The target is large ribosomal subunit protein bL33m, from Opisthokonta.

Target sequence: MFLTTVNLAAKAKSKYILVQLVSAAGTGYTANRVRLRLAEKLVMLKHDPIVNKHVLFHEKKKIRSV

Starting antibody Fv, numbered sequentially along each chain: VH: EVKLLESGGGLVQPGGSLKLSCAASGFTFEAYSMNWVRQAPGKGLEWIGEIKPDGSTINYTPSLKDKFIISRDNAKNTLYLQMIKVRSEDTALYYCVREKGYGLPADSWGQGTLVTVSA VL: QAVVTQESALTTSPGETVTLTCRSSTGAITDAHSANWVQEKPDHLFTGLIGGTSYRFPGVPARFSGSLIGDKAALTITGAQTEDEAIYFCALDYGNTLVFGGGTKLTVL

Predicted structure:
Amino acid sequence: MFLTTVNLAAKAKSKYILVQLVSAAGTGYTANRVRLRLAEKLVMLKHDPIVNKHVLFHEKKKIRSV
Amino acid sequence: EVKLLESGGGLVQPGGSLKLSCAASGFTFEAYSMNWVRQAPGKGLEWIGEIKPDGSTINYTPSLKDKFIISRDNAKNTLYLQMIKVRSEDTALYYCVREKGYGLPADSWGQGTLVTVSA
Amino acid sequence: QAVVTQESALTTSPGETVTLTCRSSTGAITDAHSANWVQEKPDHLFTGLIGGTSYRFPGVPARFSGSLIGDKAALTITGAQTEDEAIYFCALDYGNTLVFGGGTKLTVL
Repeated sequence: MFLTTVNLAAKAKSKYILVQLVSAAGTGYTANRVRLRLAEKLVMLKHDPIVNKHVLFHEKKKIRSV
Repeated sequence: EVKLLESGGGLVQPGGSLKLSCAASGFTFEAYSMNWVRQAPGKGLEWIGEIKPDGSTINYTPSLKDKFIISRDNAKNTLYLQMIKVRSEDTALYYCVREKGYGLPADSWGQGTLVTVSA
Repeated sequence: QAVVTQESALTTSPGETVTLTCRSSTGAITDAHSANWVQEKPDHLFTGLIGGTSYRFPGVPARFSGSLIGDKAALTITGAQTEDEAIYFCALDYGNTLVFGGGTKLTVL
């Protein structure tokens, strides 16, 4: 399969981007998420295994278009 | 600016049905989970349920599961609440509420639409 | 099933620091409960303040802060203002179910 989604790239620039989320616990732990390009920057509650707690993760940077 | 506008409330007889709508604007609606919350006269807030961005998962307060159907139309930027066999205790203001992200279920609220169930 | 309990009413004065609390019938509140705080002003004007225990939503004044204190979630208003007179609801996430507290009426005199 050349694409993970049905041929959306063939019509325009990608609707989705891959972004890096960073733990607010300051552990350096990160997680990646796909979001719509036009959506707001992500913030979410997620488990950080380094501190073994649910903490906020904030979007830090775009990794690539998907 | 995020705007949420509920509509479709009104007077309904017990045992009747009613479908509420929430028109969303000012944000990319299809990217966000959405919630319904109600407030009966003189009472606090009761969470009804949530629907994920793509409509794939719908969670309800267990006691309300058979009373409501949440749906969304992302092409129309609209959230829906189907009310089934309403009772007098379903009289309330019904609010459309945006979830900013997981764990952040109530950042933006609509003005509410009033449903009155009266014989 | 779970019951979320808040003070019925609190009174403060402009400039004072006041703390509203939120308790779960199931035991100690943790970050996994993702405590959320919502303000209701007349007439039924709802504004999200805090989510995820301590995340202040954009546009919410810095005087509002959220935390865990002992077994409870807390909303602290540092330097209360007269416009902060409102009803404040907390909500806790129990997995697939969100449960609101009964709300605290804050009077600022």

Every structure and effect on binding here is a prediction model's presumably reasonable guess, not a measurement.

## Candidate 1

VH Gly103 grazes target Leu45, and VL Tyr55 rests against target Val43, Leu56 and His58. What happens with VH Gly103 to Ala and VL Tyr55 to Phe?

Predicted affinity falls, and the starting design remains the reference. The model cannot place this candidate reliably. The loop may lose useful flexibility, or the tyrosine hydroxyl may matter.

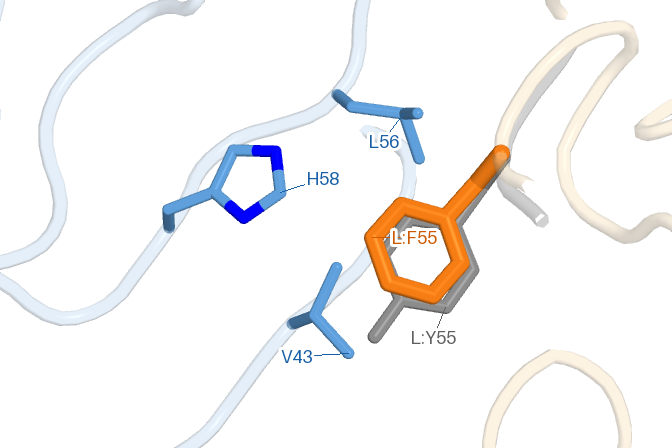
VL Tyr55 to Phe, overlaid on the reference pose near target Val43, Leu56 and His58, with the old side chain gray, the new orange and the target blue. In every panel, a dashed line is a polar contact in that particular model; some don't hold up in repeat predictions, and the text doesn't count them.

## Candidate 2

VH Thr28 hydrogen-bonds to the target's Leu38 backbone, and VH Glu30 pairs with target Lys15 while touching Leu36. VH Ala31 brushes target Leu36 and Ala39, and VH Gly101 brushes target Val43. How does VH Thr28 to Val, Glu30 to Tyr, Ala31 to Arg and Gly101 to Ile fare?

It underperforms badly in silico, with no dependable pose. Losing the salt bridge and enlarging two small residues are both plausible causes.

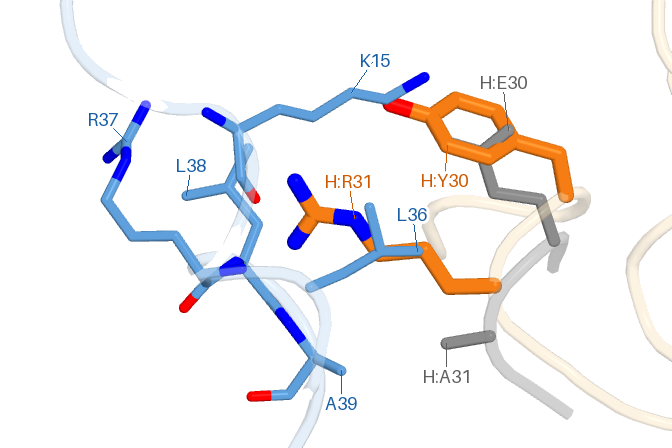
VH Ala31 to Arg and Glu30 to Tyr, overlaid near target Lys15, Leu36 and Ala39.

## Candidate 3

VH Lys100 forms a salt bridge with target Glu40 and touches Val43. VH Tyr102 lies against target Leu45, and their backbones hydrogen-bond. What follows from VH Lys100 to Pro and Tyr102 to Ile?

The candidate is predicted to bind far more weakly, and its placement is uncertain. Proline removes the charge facing target Glu40 and may also distort the loop.

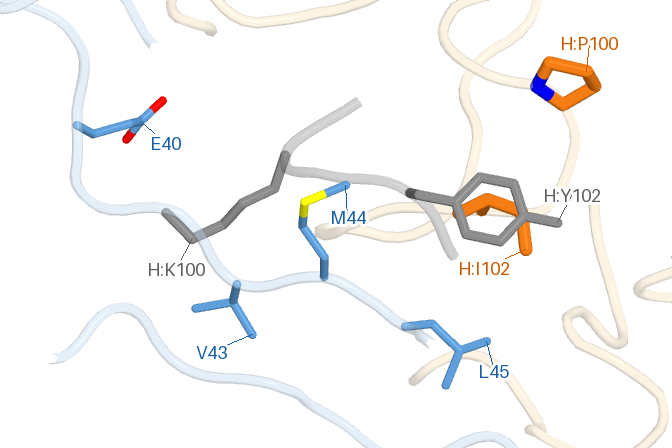
VH Tyr102 to Ile and Lys100 to Pro beside target Glu40, Val43, Met44 and Leu45.

## Candidate 4

VH Tyr32 touches target Glu40 and hydrogen-bonds to its backbone, while VH Leu104 contacts target Val43. What is the effect of VH Tyr32 to Ser with Leu104 to Met?

The pair is computed to be strongly unfavorable, leaving no trustworthy complex. Serine is probably too short to replace tyrosine, though methionine may contribute.

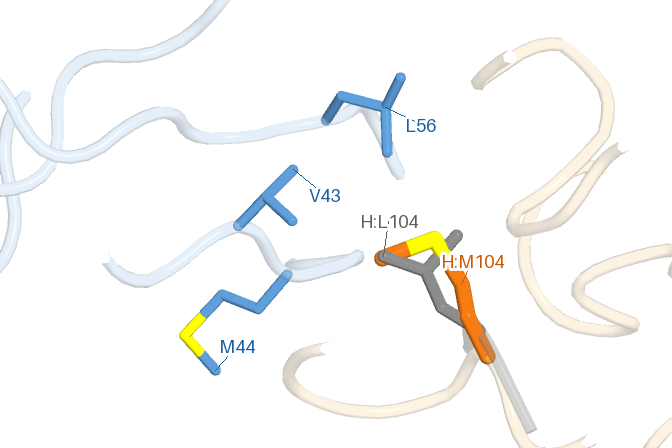
VH Leu104 to Met near target Val43, Met44 and Leu56.

## Candidate 5

VH Glu30 and Lys100 pair with target Lys15 and Glu40, respectively. VH Ala31 skims target Leu36 and Ala39, and VL Ser34 skims target Leu45. What about VH Glu30 to Phe, Ala31 to Val and Lys100 to His, plus VL Ser34 to Tyr?

Predicted affinity falls sharply, and no clear binding mode emerges. Removing the charged partners from two salt bridges is a likely cause.

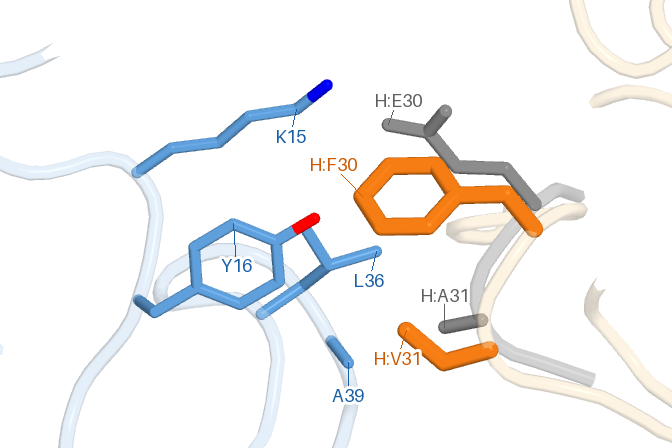
VH Glu30 to Phe and Ala31 to Val, overlaid near target Lys15, Leu36 and Ala39.

## Candidate 6

VH Glu30 and Tyr32 engage target Lys15 and Glu40, while VL Gly52 grazes target Leu56 and VL Tyr55 covers target Val43, Leu56 and His58. What comes of VH Glu30 to Gln and Tyr32 to Phe with VL Gly52 to Arg and Tyr55 to Lys?

Much weaker binding is predicted, without a reliable pose. The VH mutations remove a charge and a hydroxyl, and the VL mutations bring positive charges to a largely nonpolar patch. Either could hurt.

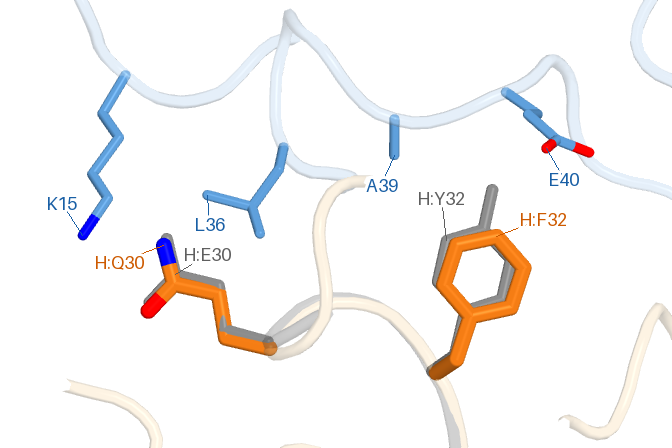
VH Glu30 to Gln and Tyr32 to Phe, overlaid near target Lys15, Leu36 and Glu40.

## Candidate 7

VL Tyr94 makes no lasting contact with the target. What does VL Tyr94 to Ser do?

This candidate is predicted to bind more tightly and becomes the reference. Serine makes no steady contact either, but VL Asp31 gains a hydrogen bond to target His54, while VH Tyr102 stops packing against target Leu45. The benefit seems indirect, perhaps from neighboring loops settling differently.

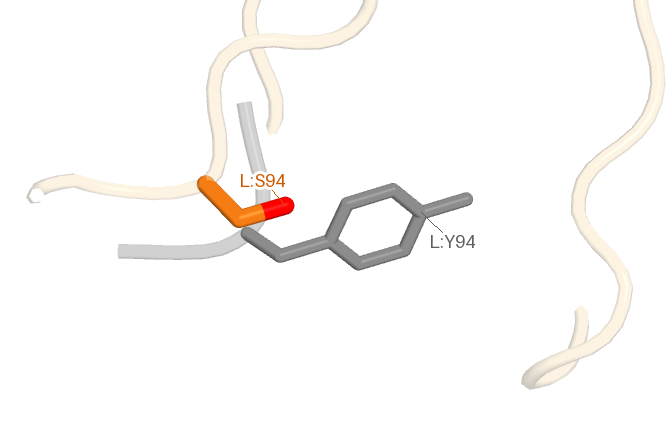
VL Tyr94 to Ser, with no target residue close enough to draw.

## Candidate 8

VH Ala31 now sits against target Leu36, and VH Pro105 has no steady target contact. How do VH Ala31 to Gly and Pro105 to Phe compare?

Predicted affinity rises, and both mutations enter the reference. Glycine only brushes target Leu36, and phenylalanine finds no consistent partner. VH Tyr102 gains contact with target Met44, although VH Asp107 approaches the like-charged target Glu40. These contacts do not clearly explain the gain.

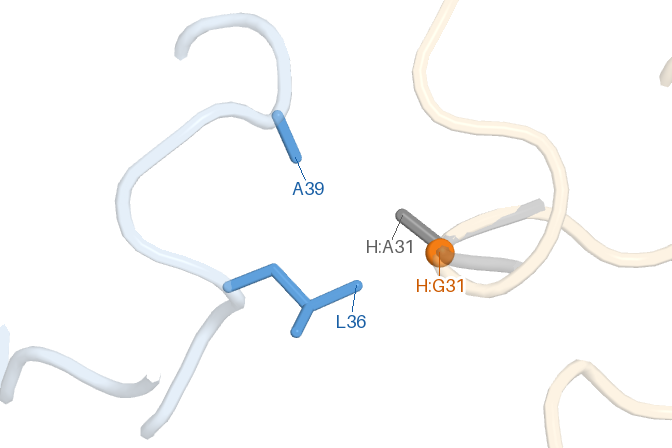
VH Ala31 to Gly beside target Leu36 and Ala39.

## Candidate 9

VH Thr28 and Tyr32 hydrogen-bond to the target backbone at Leu38 and Glu40. VH Leu104 touches target Val43, and VL Gly52 skims target Leu45 and Leu56. What results from VH Thr28 to Val, Tyr32 to Phe and Leu104 to Lys, with VL Gly52 to Arg?

The set is computed to be highly unfavorable, and its pose is unresolved. Two hydroxyls disappear and two charges arrive beside hydrophobic residues, but their effects cannot be separated.

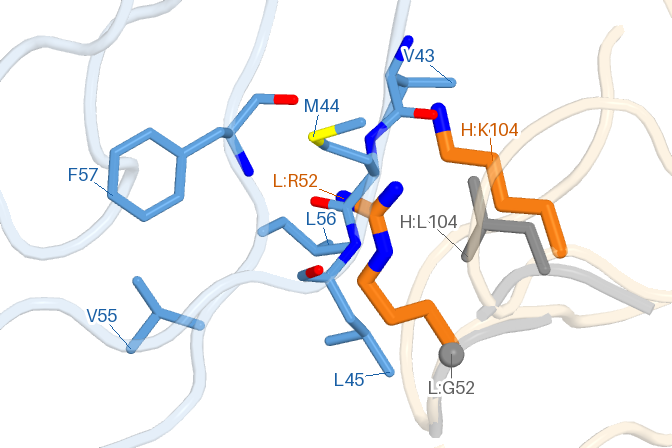
VH Leu104 to Lys and VL Gly52 to Arg, overlaid near target Val43, Leu45 and Leu56.

## Candidate 10

VL Ser34 lightly touches target Leu45, and VL Tyr55 spans target Val43, Leu56 and His58. What if both change, VL Ser34 to Phe and Tyr55 to Phe?

The candidate underperforms by a wide margin in silico. VL Phe34 reaches target Leu45 and His54, but VL Phe55 retains only target Leu56, and VH Tyr102 loses target Met44. The added bulk may displace existing contacts, or the missing hydroxyl may matter.

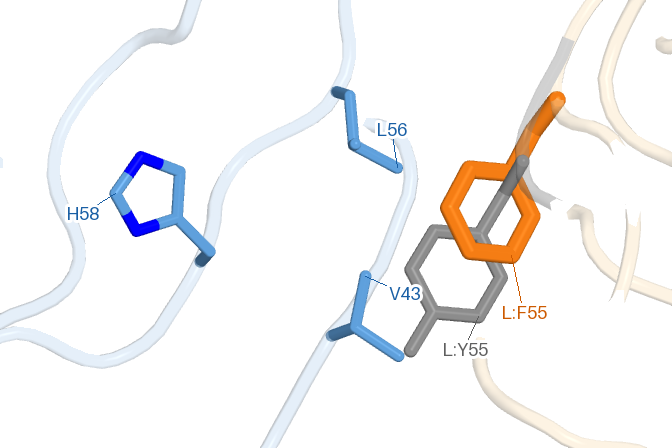
VL Tyr55 to Phe beside target Val43, Leu56 and His58.

## Candidate 11

VL His33 and Ser34 both graze target Leu45. What is expected of VL His33 to Val with Ser34 to Asn?

Predicted affinity drops steeply. Asparagine presses against target Leu45, valine has no stable contact, and VH Tyr102 again loses target Meth44's side. Every larger residue tried at VL position 34 accompanies a loss, suggesting limited room, though none is tested alone.

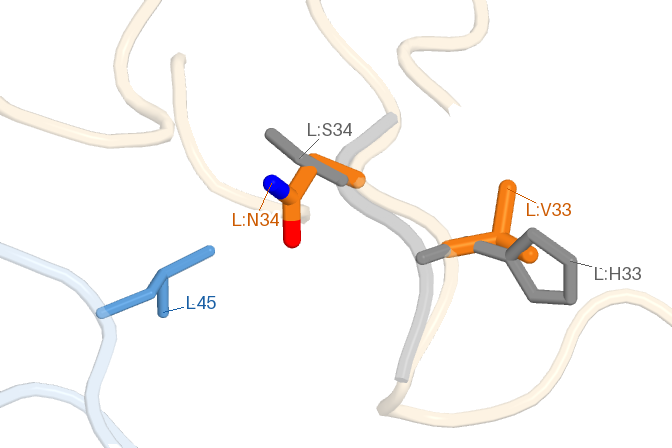
VL Ser34 to Asn and His33 to Val near target Leu45.

## Candidate 12

VH Tyr32 lies against target Ala39 and Glu40, bonding to the latter's backbone, and VH Leu104 meets target Val43. How does VH Tyr32 to Arg with Leu104 to Phe perform?

It is predicted to bind more weakly. Arginine pairs with target Glu40, phenylalanine covers target Val43, Met44, Leu45 and Leu56, and VL Ala32 gains target His54. However, VH Arg98 loses its salt bridge to target Glu40, and VH Tyr102 its backbone bond to target Leu45. The new contacts apparently come at the expense of established ones.

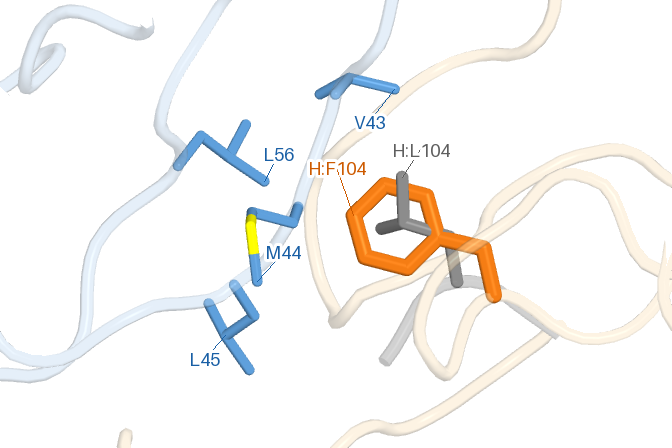
VH Leu104 to Phe against target Val43, Met44, Leu45 and Leu56.

## Candidate 13

VL Asp93 has no regular contact with the target. What does VL Asp93 to Glu bring?

Predicted affinity is essentially unchanged, and the reference stays. Glutamate also lacks a steady partner, so keeping the charge while adding length probably matters little here.

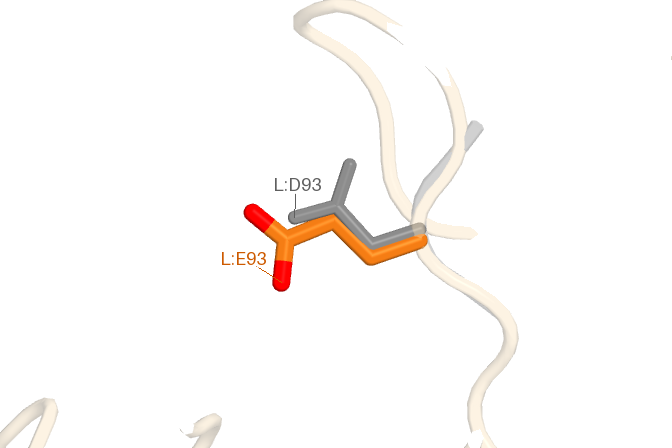
VL Asp93 to Glu, with no target residue within drawing range.

## Candidate 14

VH Lys100 pairs with target Glu40 and leans on Val43. What is the outcome of VH Lys100 to Ile alone?

The mutation is computed to be unfavorable. Isoleucine loses the salt bridge and only skims target Val43. VH Tyr102 gains target Arg33 and Leu42 and trades its backbone bond from target Leu45 to Val43. Lysine's charge likely helps hold the loop in position.

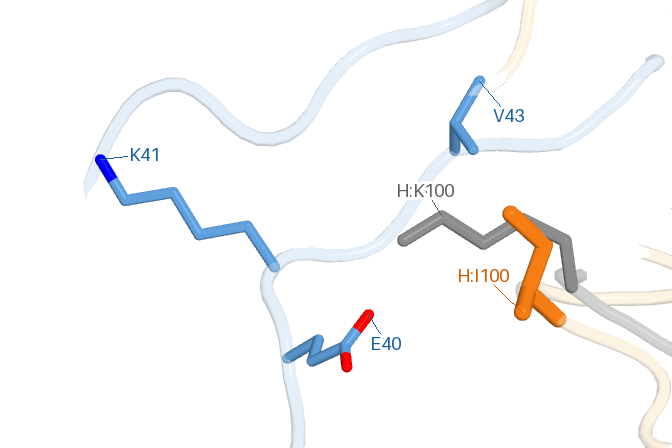
VH Lys100 to Ile near target Glu40, Lys41 and Val43.

## Candidate 15

VH Gly101 brushes target Val43, next to the salt bridge between VH Lys100 and target Glu40. What happens with VH Lys100 to His and Gly101 to Leu?

Predicted affinity falls. The pose shifts, with histidine making no steady contact and leucine grazing target Val43 and Met44. VH Thr28 and Tyr32 lose their bonds to the target backbone, VH Glu30 and Asp54 meet target Tyr16, and VH Lys52 nears the like-charged target Arg33. This again suggests that the lysine anchors the binder, although leucine's bulk could contribute.

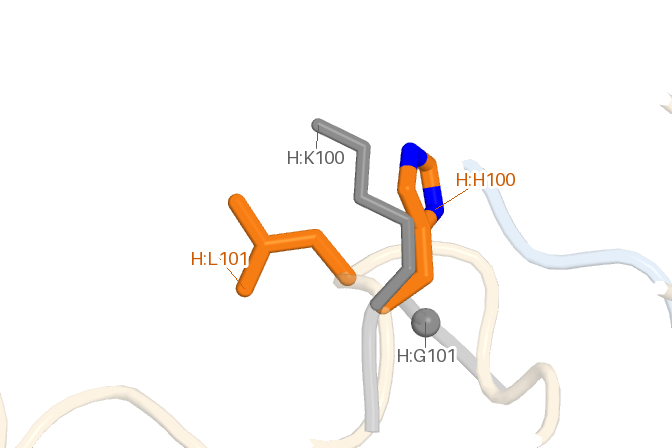
VH Lys100 to His and Gly101 to Leu, with the old binder overlaid on the new pose and no target residue close enough to draw.

## Candidate 16

VH Thr28 bonds to the target's Leu38 backbone, VH Gly103 skims target Leu45, and VH Ala106 and VL Gly95 lack steady contacts. How does VH Thr28 to Val, Gly103 to Pro and Ala106 to Leu, plus VL Gly95 to Asp, fare?

It outperforms the reference in silico and replaces it. Valine nestles against target Leu38, proline still skims target Leu45, and the other two make no lasting contact. VH Phe105 now meets target Val43 as VH Lys100 and Leu104 leave it. VH Lys100 and Tyr102 add backbone-directed hydrogen bonds to target Lys41 and Val43, respectively, and VH Asp107 no longer crowds target Glu40. Proline may stabilize a better-fitting loop, but no mutation can be credited individually.

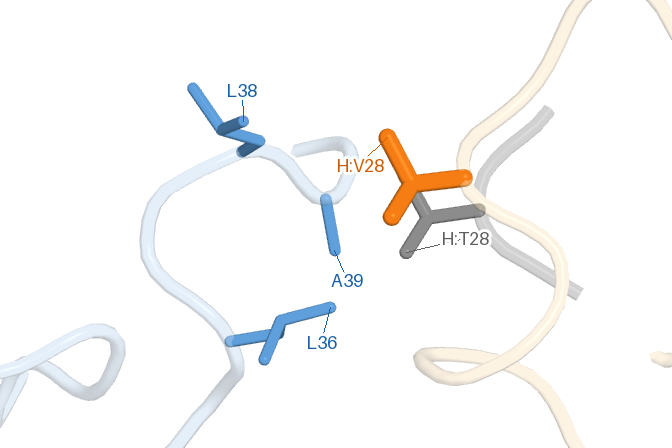
VH Thr28 to Val beside target Leu36, Leu38 and Ala39.

## Candidate 17

VH Phe105 now covers target Val43, Met44, Leu45 and Leu56. What does VH Phe105 to Thr do?

The candidate is predicted to bind much more weakly and cannot be placed with confidence. Small, polar threonine probably cannot fill the hydrophobic patch on which this version of the loop relies.

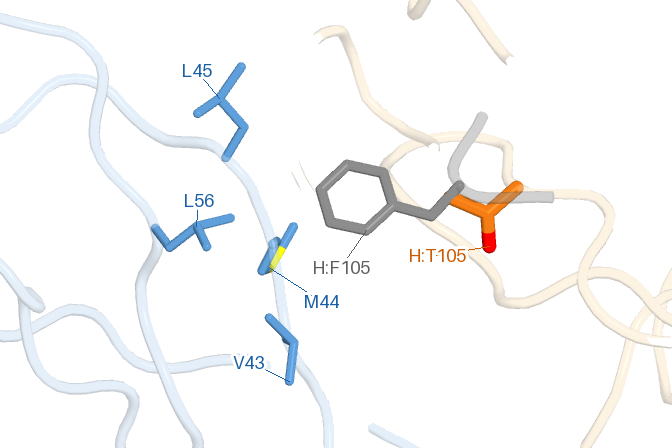
VH Phe105 to Thr near target Val43, Met44, Leu45 and Leu56.

## Candidate 18

VH Tyr102 makes backbone bonds with target Val43 and Leu45, beside the patch under VH Phe105. VL Asp31 touches target Lys53 and hydrogen-bonds to His54, and VL Tyr55 contacts target Val43, Leu56 and His58. What about VH Tyr102 to Pro and Phe105 to Met, with VL Asp31 to Glu and Tyr55 to Gln?

Predicted affinity falls heavily, with no credible pose. Proline cannot donate a backbone hydrogen bond, and three aromatic rings vanish together, so several causes are plausible.

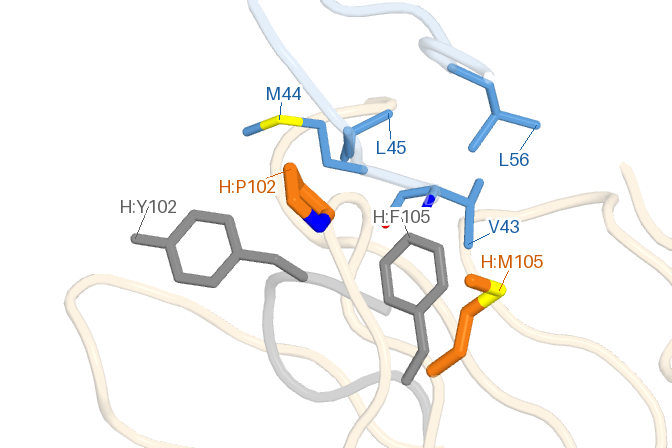
VH Tyr102 to Pro and Phe105 to Met, overlaid near target Val43, Met44, Leu45 and Leu56.

## What the predictions favor

Candidate 16 is the best overall, with a confidently modelled interface and far tighter predicted binding than the start. It carries VH Val28, Gly31, Pro103, Phe105 and Leu106, with VL Ser94 and Asp95.

Final sequence: VH: EVKLLESGGGLVQPGGSLKLSCAASGFVFEGYSMNWVRQAPGKGLEWIGEIKPDGSTINYTPSLKDKFIISRDNAKNTLYLQMIKVRSEDTALYYCVREKGYPLFLDSWGQGTLVTVSA VL: QAVVTQESALTTSPGETVTLTCRSSTGAITDAHSANWVQEKPDHLFTGLIGGTSYRFPGVPARFSGSLIGDKAALTITGAQTEDEAIYFCALDSDNTLVFGGGTKLTVL

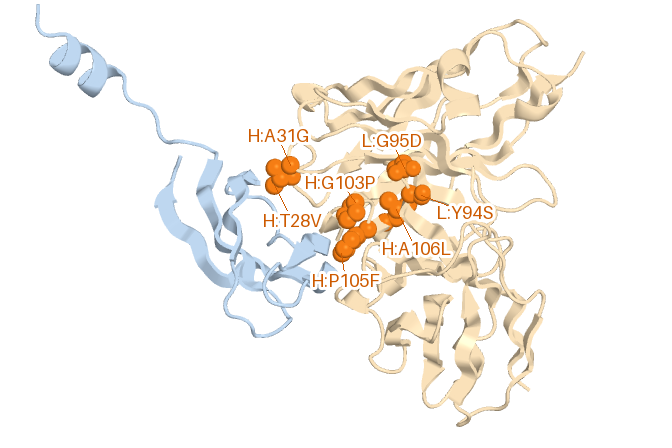
The final complex, with the target pale blue, the binder pale orange and side chains that differ from the start as orange spheres.

The predictions favor aromatic cover for the target's strands: VH Phe105 over target Val43, Met44, Leu45 and Leu56, and VL Tyr55 over target Val43, Leu56 and His58. VH Tyr102 supplies backbone pairing with target Val43 and Leu45. Target Glu40 is best met by positive VH Arg98 and Lys100, with VH Tyr32 bonding to its backbone. At the edges, acidic VH Glu30 suits target Lys15, nonpolar VH Val28 fits target Leu38, and VL Asp31 hydrogen-bonds to target His54.

Single mutations argue most directly against shrinking VH Phe105 or removing the charge of VH Lys100. Combined mutations also caution against proline at VH position 102, bulk at VH position 101 or VL position 34, and charges beside the hydrophobic patch. Positions without target contact, such as VL 94, can still raise predicted affinity, whereas extra contacts that displace established ones may lower it.